# Mutational analysis of a minibinder against Apis Slx1

The site on the structure-specific endonuclease subunit Slx1 from Apis posed a problem of mixed chemistry. Its strands, helices and loops carried aromatic and aliphatic side chains among charged ones, so a binder had to cover nonpolar surface without stripping water from polar groups that it could not partner.

Target sequence: MENSEVIEHFYGVYLLYSMNPQFKGRIYVGFTVDPCRRLKEHNAGKEHKGARKTSDKGPWNMVLIIHGFLNKTSALRFEWAWQHPHKSRRLKHIYVSNAKKKLQQKRKIRFHLSVLSEMLKIGPWCRLPLTIRWLDYEFYEEYYSLVAS

Starting 69-residue minibinder: MREPEYVVLNPPPAARRIARRLGLSEAEASFIVQQARQILGVDDAESLSDEELRRLHRRFLRLFGFNRR

Here is the predicted structure of the unmutated complex.
Amino acid sequence: MENSEVIEHFYGVYLLYSMNPQFKGRIYVGFTVDPCRRLKEHNAGKEHKGARKTSDKGPWNMVLIIHGFLNKTSALRFEWAWQHPHKSRRLKHIYVSNAKKKLQQKRKIRFHLSVLSEMLKIGPWCRLPLTIRWLDYEFYEEYYSLVAS
Amino acid sequence: MREPEYVVLNPPPAARRIARRLGLSEAEASFIVQQARQILGVDDAESLSDEELRRLHRRFLRLFGFNRR
């Protein structure tokens, strides 16, 4: 039974994008040791181990997952920073000053990709041998167009 | 169906040699090197047998078996 033994020691931080027209552009940053199971949980809702923030906004598509963290604590710190760039002195510059545009900015996947780009440039993470697995080609193209500018 | 793109940041030097040894991509080999450290506690993945390395590779395939449909 390969699924009973395999999930330990994989530490992945992922980005979801809502495919629901009523919640277009909504994203979720999360942590998992089993990305296939976790995506199914988000799409099943909170009654089936999904998160409250994702439960009524599915279906969700996984855009990317980052892995290669040494341990769970390292991955959780990365996840937290990606979820809370406004609380980081190193990342605050990516926010616009206008509150209305700031809210609209946070609802765009482009903002969250720019946060990721900035995180990968700074000291805790810039030298780590992380792997980004891109599961959505259009957002892969968008990310690398963004980092080239 | 579009296959996933892998981007390896700061790849370990051994990944290229393991990729060549097993006929894998450098991304697959980089995963194997990382898993050798994380699961087996082995910092020198090249010291592992081909059988051990291919077992770690099968773990990669199982963990990332989901794709867009």

All structures and binding outcomes reported here were predicted by computation, and none was measured. Each trial applied one mutation to the best design so far, beginning with a binder that could not be placed reliably on the target.

## Trial 1: p.Asn10Ala

With p.Asn10Ala in place, predicted binding was weaker than for the starting design. The mutation removed a hydrogen-bonding amide from a binder loop. Neither version had a dependable position on the target, so no contact could explain the loss, and asparagine stayed.

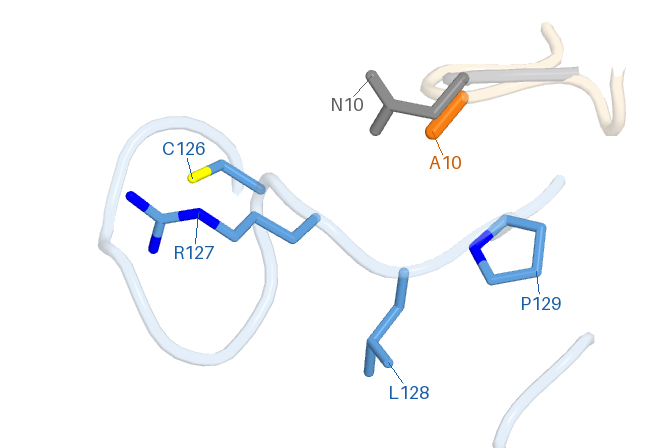
Binder mutation p.Asn10Ala, with the old side chain in gray, the new one in orange, and target Cys126, Arg127, Leu128 and Pro129 in blue. Dashes in these pictures mark polar contacts in a single prediction; the description keeps to bonds found in a majority of the models.

## Trial 2: p.Pro4Arg

Predicted binding held steady with p.Pro4Arg in the binder. A rigid loop proline gave way to a flexible, positively charged residue, but the placement remained uncertain. The mutation was not kept.

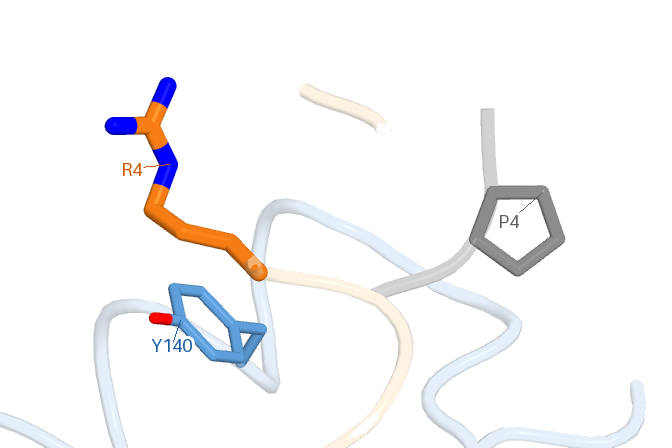
Binder p.Pro4Arg and target Tyr140, with the old binder laid onto the new pose.

## Trial 3: p.Leu9Trp

Introducing p.Leu9Trp impaired modelled binding. It put a bulky indole in place of an aliphatic side chain on the binder's strand. The ring may have been harder to accommodate, although no trustworthy complex was available to show this. Leucine was retained.

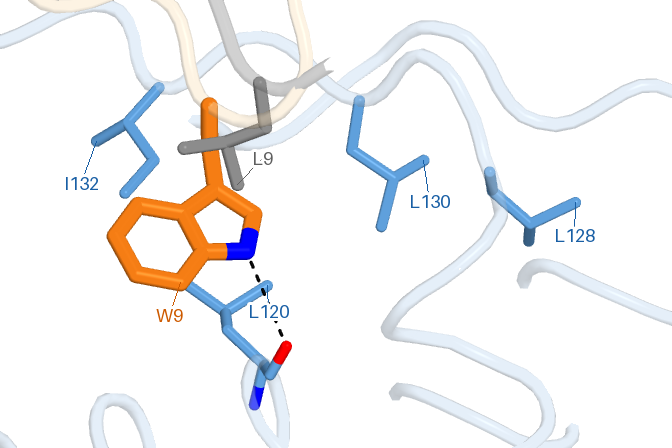
Binder p.Leu9Trp with target Leu120, Leu128, Leu130 and Ile132.

## Trial 4: p.Pro11Val

The p.Pro11Val variant was assessed, and the change was predicted to be detrimental. Valine replaced the first of three consecutive binder prolines and may have loosened the loop. Contacts were unresolved for both versions, and the mutation was discarded.

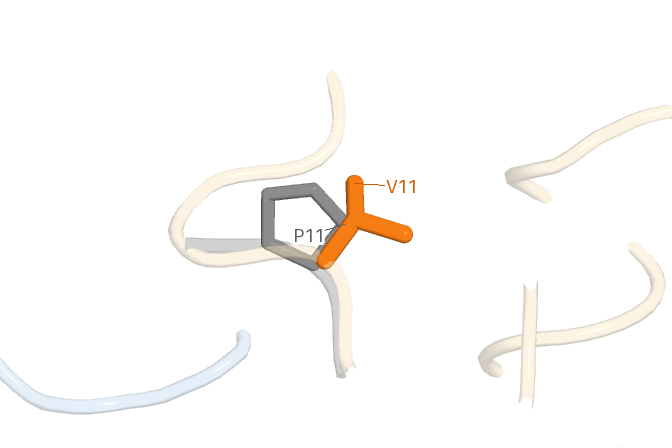
Binder p.Pro11Val, with no target residue near enough to be drawn.

## Trial 5: p.Arg59Phe

According to the model, p.Arg59Phe likely had little effect on binding. Exchanging a positive charge for an aromatic ring on the binder's third helix left its orientation on the target unsettled. The starting design remained the best design so far.

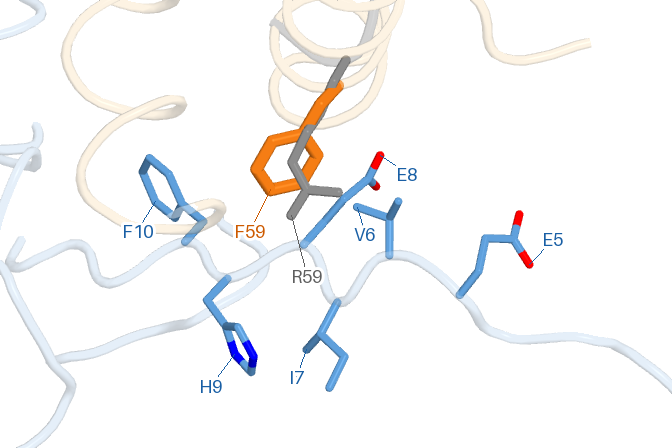
Binder p.Arg59Phe with target Glu5, Val6, Ile7, Glu8, His9 and Phe10.

## Trial 6: p.Glu5Ala

For the binder carrying p.Glu5Ala, predicted association was on par with the best design so far. Whereas the glutamate had no assignable contacts, the alanine on the binder's strand lay against target Tyr140 and formed a backbone-to-backbone hydrogen bond with target Trp134. This clearer placement brought no evident advantage, and the mutation was not carried forward.

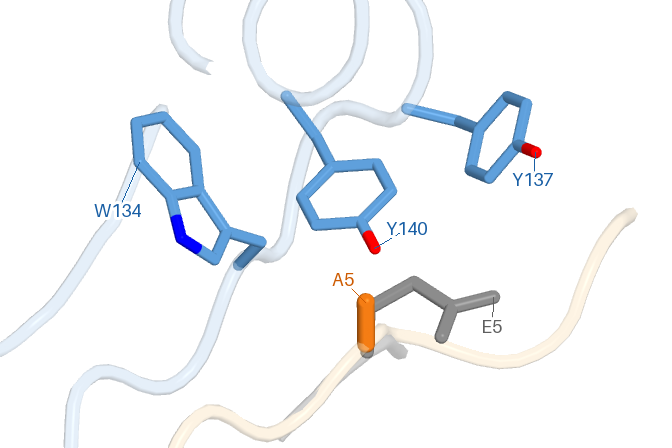
Binder p.Glu5Ala with target Trp134, Tyr137 and Tyr140.

## Trial 7: p.Asn10Thr

With p.Asn10Thr in place, computed binding was weaker than for the best design so far. Threonine kept this binder loop position polar but substituted a branched side chain with a hydroxyl for the amide. Polarity alone seemed insufficient, though neither complex was reliable enough to show why. The mutation was dropped.

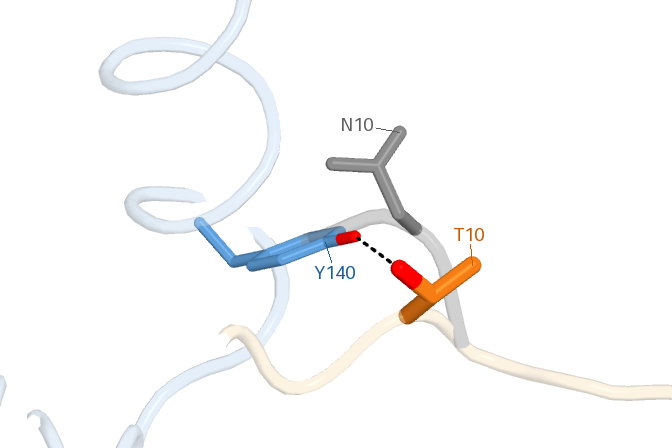
Binder p.Asn10Thr and target Tyr140, with the old binder superimposed on the new pose.

## Trial 8: p.Asn10Tyr

Predicted binding worsened with p.Asn10Tyr in the binder, and the placement again stayed uncertain. Small, polar and aromatic replacements had now all fared worse at this loop position, suggesting a need for asparagine's particular shape or hydrogen bonding. Asparagine was kept.

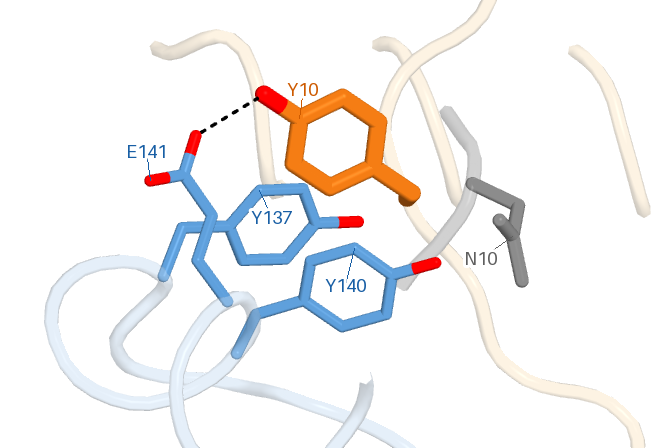
Binder p.Asn10Tyr and target Tyr137, Tyr140 and Glu141, with the old binder laid onto the new pose.

## Trial 9: p.Tyr6Asp

Introducing p.Tyr6Asp greatly improved predicted binding. With tyrosine at this strand position, the binder had lacked a settled placement. The aspartate rested against target Arg133 and formed a salt bridge with it.

A short, negatively charged side chain suits the positive guanidinium of an arginine on a neighboring strand, and this pairing plausibly helped fix the alignment of the two proteins. The variant became the best design so far.

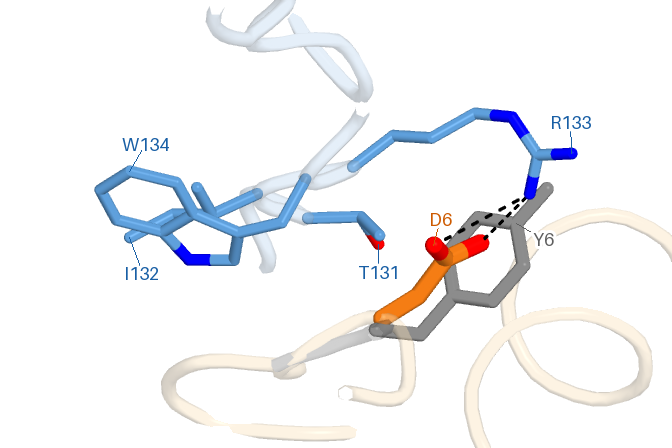
Binder p.Tyr6Asp with target Thr131, Ile132, Arg133 and Trp134.

## Trial 10: p.Asn10Val

The p.Asn10Val variant was evaluated, and the computed effect was strongly detrimental. In the best design so far, binder Asn10 lay against target Arg127 and Leu128 and hydrogen-bonded to the backbone of target Cys126 and Leu128. Valine preserved the packing but lost the hydrogen bonds.

Elsewhere, binder Leu9 gained contact with target Leu130, without rescuing the design. The amide's hold on the target loop was probably the important loss, consistent with the poorer results for alanine, threonine and tyrosine. The mutation was rejected.

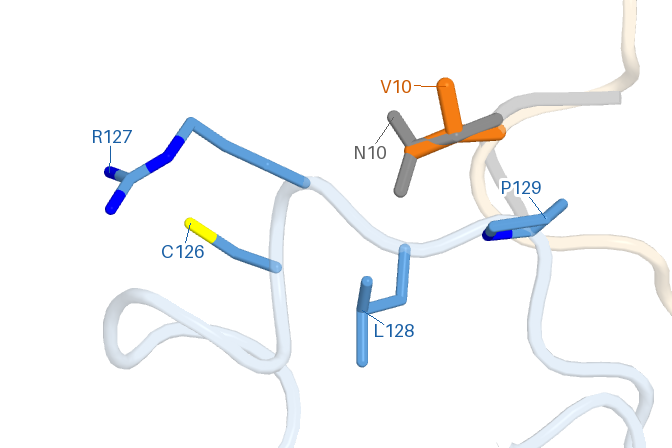
Binder p.Asn10Val with target Cys126, Arg127, Leu128 and Pro129.

## Trial 11: p.Phe64Asp

The model indicated that p.Phe64Asp likely diminished binding. Phe64, on the binder's third helix, had nestled among target Phe10, Pro35, His67 and Arg133, whereas aspartate only grazed Arg133. A new backbone hydrogen bond between binder Glu5 and target Trp134 did not compensate. Despite the nearby arginine, this position appeared to need nonpolar bulk more than charge, and aspartate was not adopted.

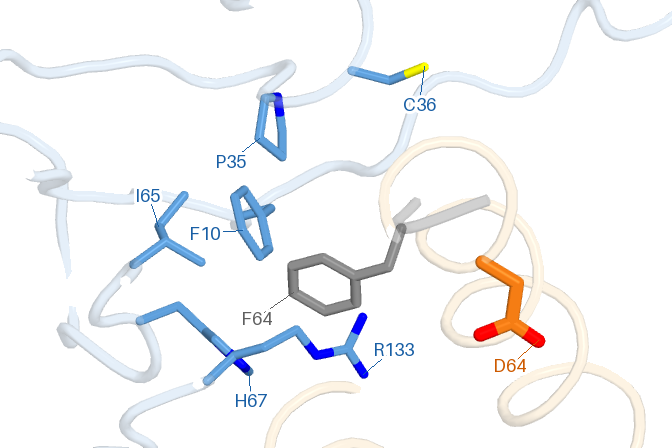
Binder p.Phe64Asp with target Phe10, Pro35, Cys36, Ile65, His67 and Arg133.

## Trial 12: p.Phe64Val

For the binder carrying p.Phe64Val, modelled association was on par with the best design so far. Valine retained contact with target Phe10 and Arg133, gave up Pro35 and His67, and reached Ile65. Its backbone also hydrogen-bonded to Arg133.

Binder Asp6 and Val7 gained contact with target Ile132, while contacts with target Ile7 and Glu8 were lost. The gains and losses apparently balanced, and the mutation was not kept.

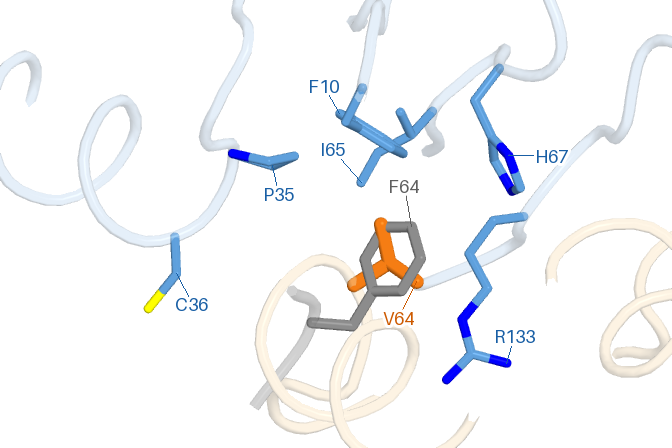
Binder p.Phe64Val with target Phe10, Pro35, Cys36, Ile65, His67 and Arg133.

## Trial 13: p.Gln35Phe

With p.Gln35Phe in place, binding was predicted to be weaker than for the best design so far. Gln35, on the binder's second helix, had hydrogen-bonded to the backbone of target Glu8. Phenylalanine instead leaned on target His9 and Phe10, and binder Pro4 shifted from target Tyr137 and Tyr140 to Arg133 and Leu135. Aromatic contact seemed a poor substitute for the hydrogen bond, although the wider shift may also have mattered. Glutamine stayed.

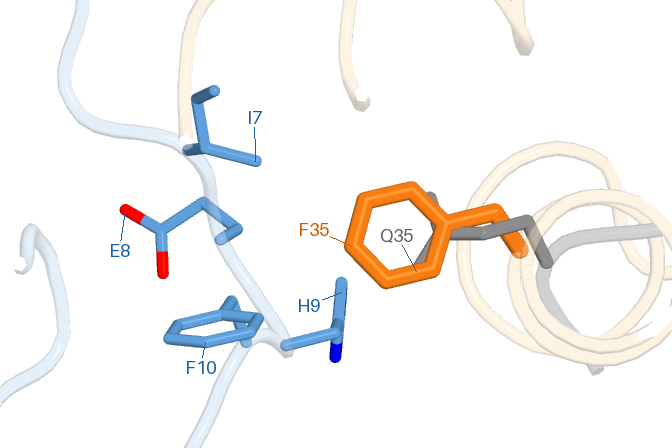
Binder p.Gln35Phe with target Ile7, Glu8, His9 and Phe10.

## Trial 14: p.Ala27Ile

Predicted binding worsened sharply with p.Ala27Ile in the binder. Ala27, on the binder's second helix, had made only glancing contact with target Thr131, yet with isoleucine the binder could no longer be positioned reliably. The larger, branched side chain may have crowded the interface or disturbed the binder's own fold, and the contacts could not distinguish these possibilities. Alanine was retained.

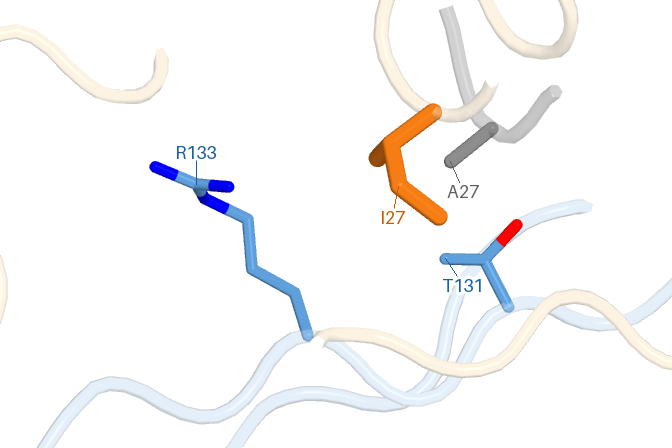
Binder p.Ala27Ile with target Thr131 and Arg133.

## Trial 15: p.Val8Ser

Introducing p.Val8Ser left computed binding essentially unchanged. At this position on the binder's strand, both side chains merely brushed target Leu130 and Thr131, which probably explained the tolerance for a polar replacement. Binder Phe66 gained contact with target Met62, while binder Gln35 and Ile39 lost theirs with target Glu8. The mutation was not carried forward.

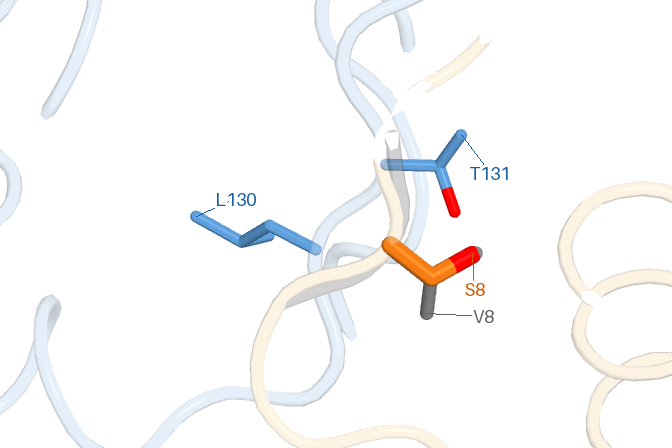
Binder p.Val8Ser with target Leu130 and Thr131.

## Trial 16: p.Phe64Leu

The p.Phe64Leu variant was assessed, and the change was predicted to be beneficial. On the binder's third helix, leucine kept the contacts with target Phe10, His67 and Arg133, exchanged Pro35 for Ile65, and hydrogen-bonded through its backbone to Arg133. Binder Phe31 met target Phe10, binder Gln34 met target Pro129, and the hydrogen bond from binder Gln35 moved from the backbone of target Glu8 to that of His9.

Valine had made similar contacts but had not reached target His67. Leucine thus seemed to combine the nonpolar character that aspartate lacked with more reach than valine and a better fit than the flat ring. It joined p.Tyr6Asp in the best design so far.

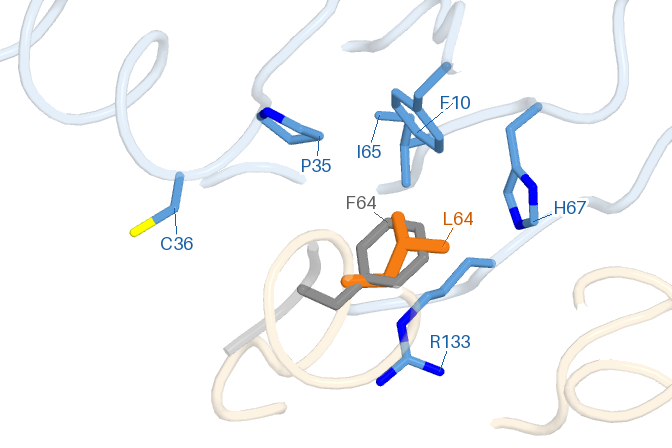
Binder p.Phe64Leu with target Phe10, Pro35, Cys36, Ile65, His67 and Arg133.

## Trial 17: p.Phe60Leu

According to the model, p.Phe60Leu likely diminished binding. Phe60, on the binder's third helix, had rested against target Arg133, whereas leucine made no consistent contact. Binder Asp6 also lost a hydrogen bond to the backbone of target Trp134, and binder Glu5 and Asn10 lost packing against target Tyr140 and Leu128, respectively.

An aromatic face can interact favorably with arginine, and here it may also have steadied the binder's strand against the target. Phenylalanine was kept.

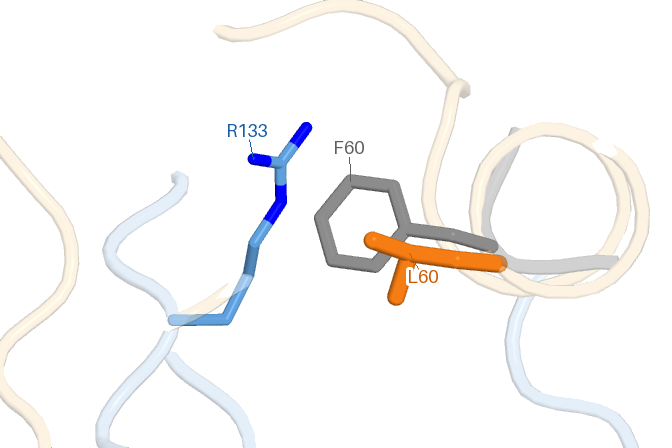
Binder p.Phe60Leu with target Arg133.

## Trial 18: p.Glu5Ile

For the binder carrying p.Glu5Ile, predicted association was favored over the best design so far. Glutamate on the binder's strand had contacted target Tyr140. Isoleucine lay against both Tyr137 and Tyr140 and formed a backbone-to-backbone hydrogen bond with target Trp134. Binder Pro4 moved from those tyrosines to target Arg133 and Leu135, while binder Asp6 gained contact with target Thr131 and lost its bond to the Trp134 backbone.

The same backbone pairing had appeared without a net benefit in trials 6, 11 and 13. The gain therefore more likely came from covering the tyrosines with a sizable nonpolar side chain, which alanine, tested on the starting design, had not supplied. The mutation was carried forward.

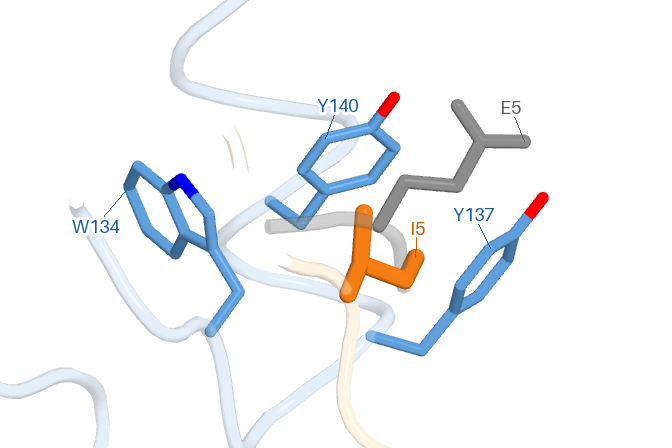
Binder p.Glu5Ile with target Trp134, Tyr137 and Tyr140.

## Trial 19: p.Arg59Phe

With p.Arg59Phe in place, modelled binding was weaker than for the best design so far. Arg59, on the binder's third helix, had skimmed target Ile7, His9 and Phe10. Phenylalanine settled against target Glu8, and binder Ile39 gained contact with target Val6.

These contacts did not clearly explain the loss, although a positive charge may have suited this acidic stretch better than a ring. The same mutation had been neutral in trial 5, perhaps because that binder had no settled interface to disturb. Arginine was retained.

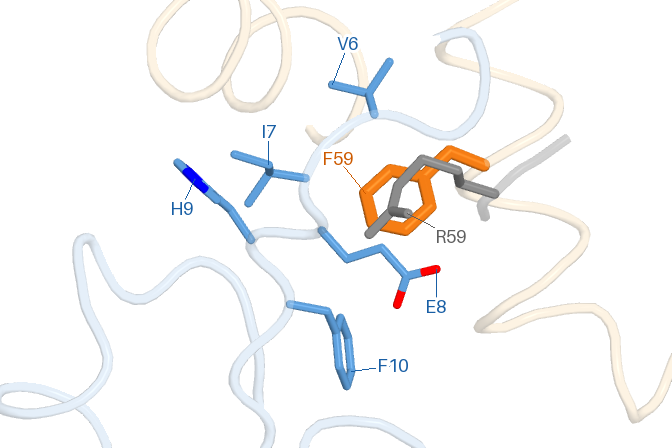
Binder p.Arg59Phe with target Val6, Ile7, Glu8, His9 and Phe10.

## Final design and predicted preferences of the target

The best design overall carried p.Glu5Ile, p.Tyr6Asp and p.Phe64Leu. It was predicted to bind far better than the starting design, and its interface was modelled with confidence.

Final sequence: MREPIDVVLNPPPAARRIARRLGLSEAEASFIVQQARQILGVDDAESLSDEELRRLHRRFLRLLGFNRR

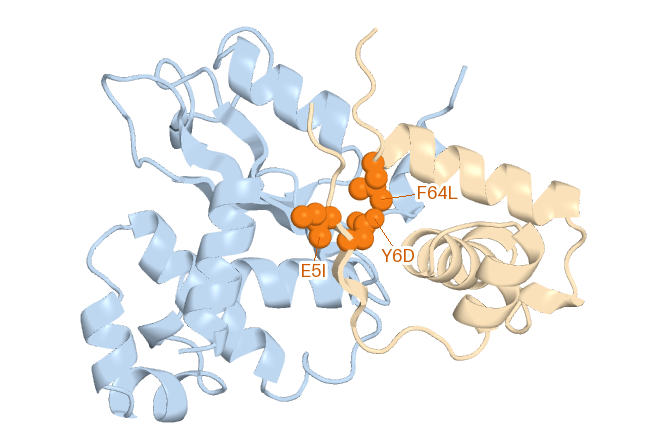
The whole final complex, with the target in pale blue, the binder in pale orange and the side chains that differ from the start as orange spheres.

The predictions favored a binder strand paired with the backbone of target Leu130, Ile132 and Trp134. Along it, they favored aspartate at binder position 6 to meet target Arg133, the mutation with the largest benefit, and a branched nonpolar residue at position 5 to cover target Tyr137 and Tyr140. Binder Val7 added contact with target Tyr144, and binder Leu9 with target Leu120, Leu130 and Ile132. Just beyond the strand, binder Asn10 bonded to the backbone of a target loop and outperformed every replacement tried.

On the binder's helices, the predictions favored an aromatic ring at position 60 against target Arg133, a medium-sized aliphatic side chain at position 64 against target Phe10 and His67, and an amide at position 35 to engage the target backbone. They disfavored extra bulk at binder positions 9 and 27, valine in place of Pro11, a carboxylate at position 64, loss of the amides at positions 10 and 35 and, once the interface was established, phenylalanine in place of Arg59.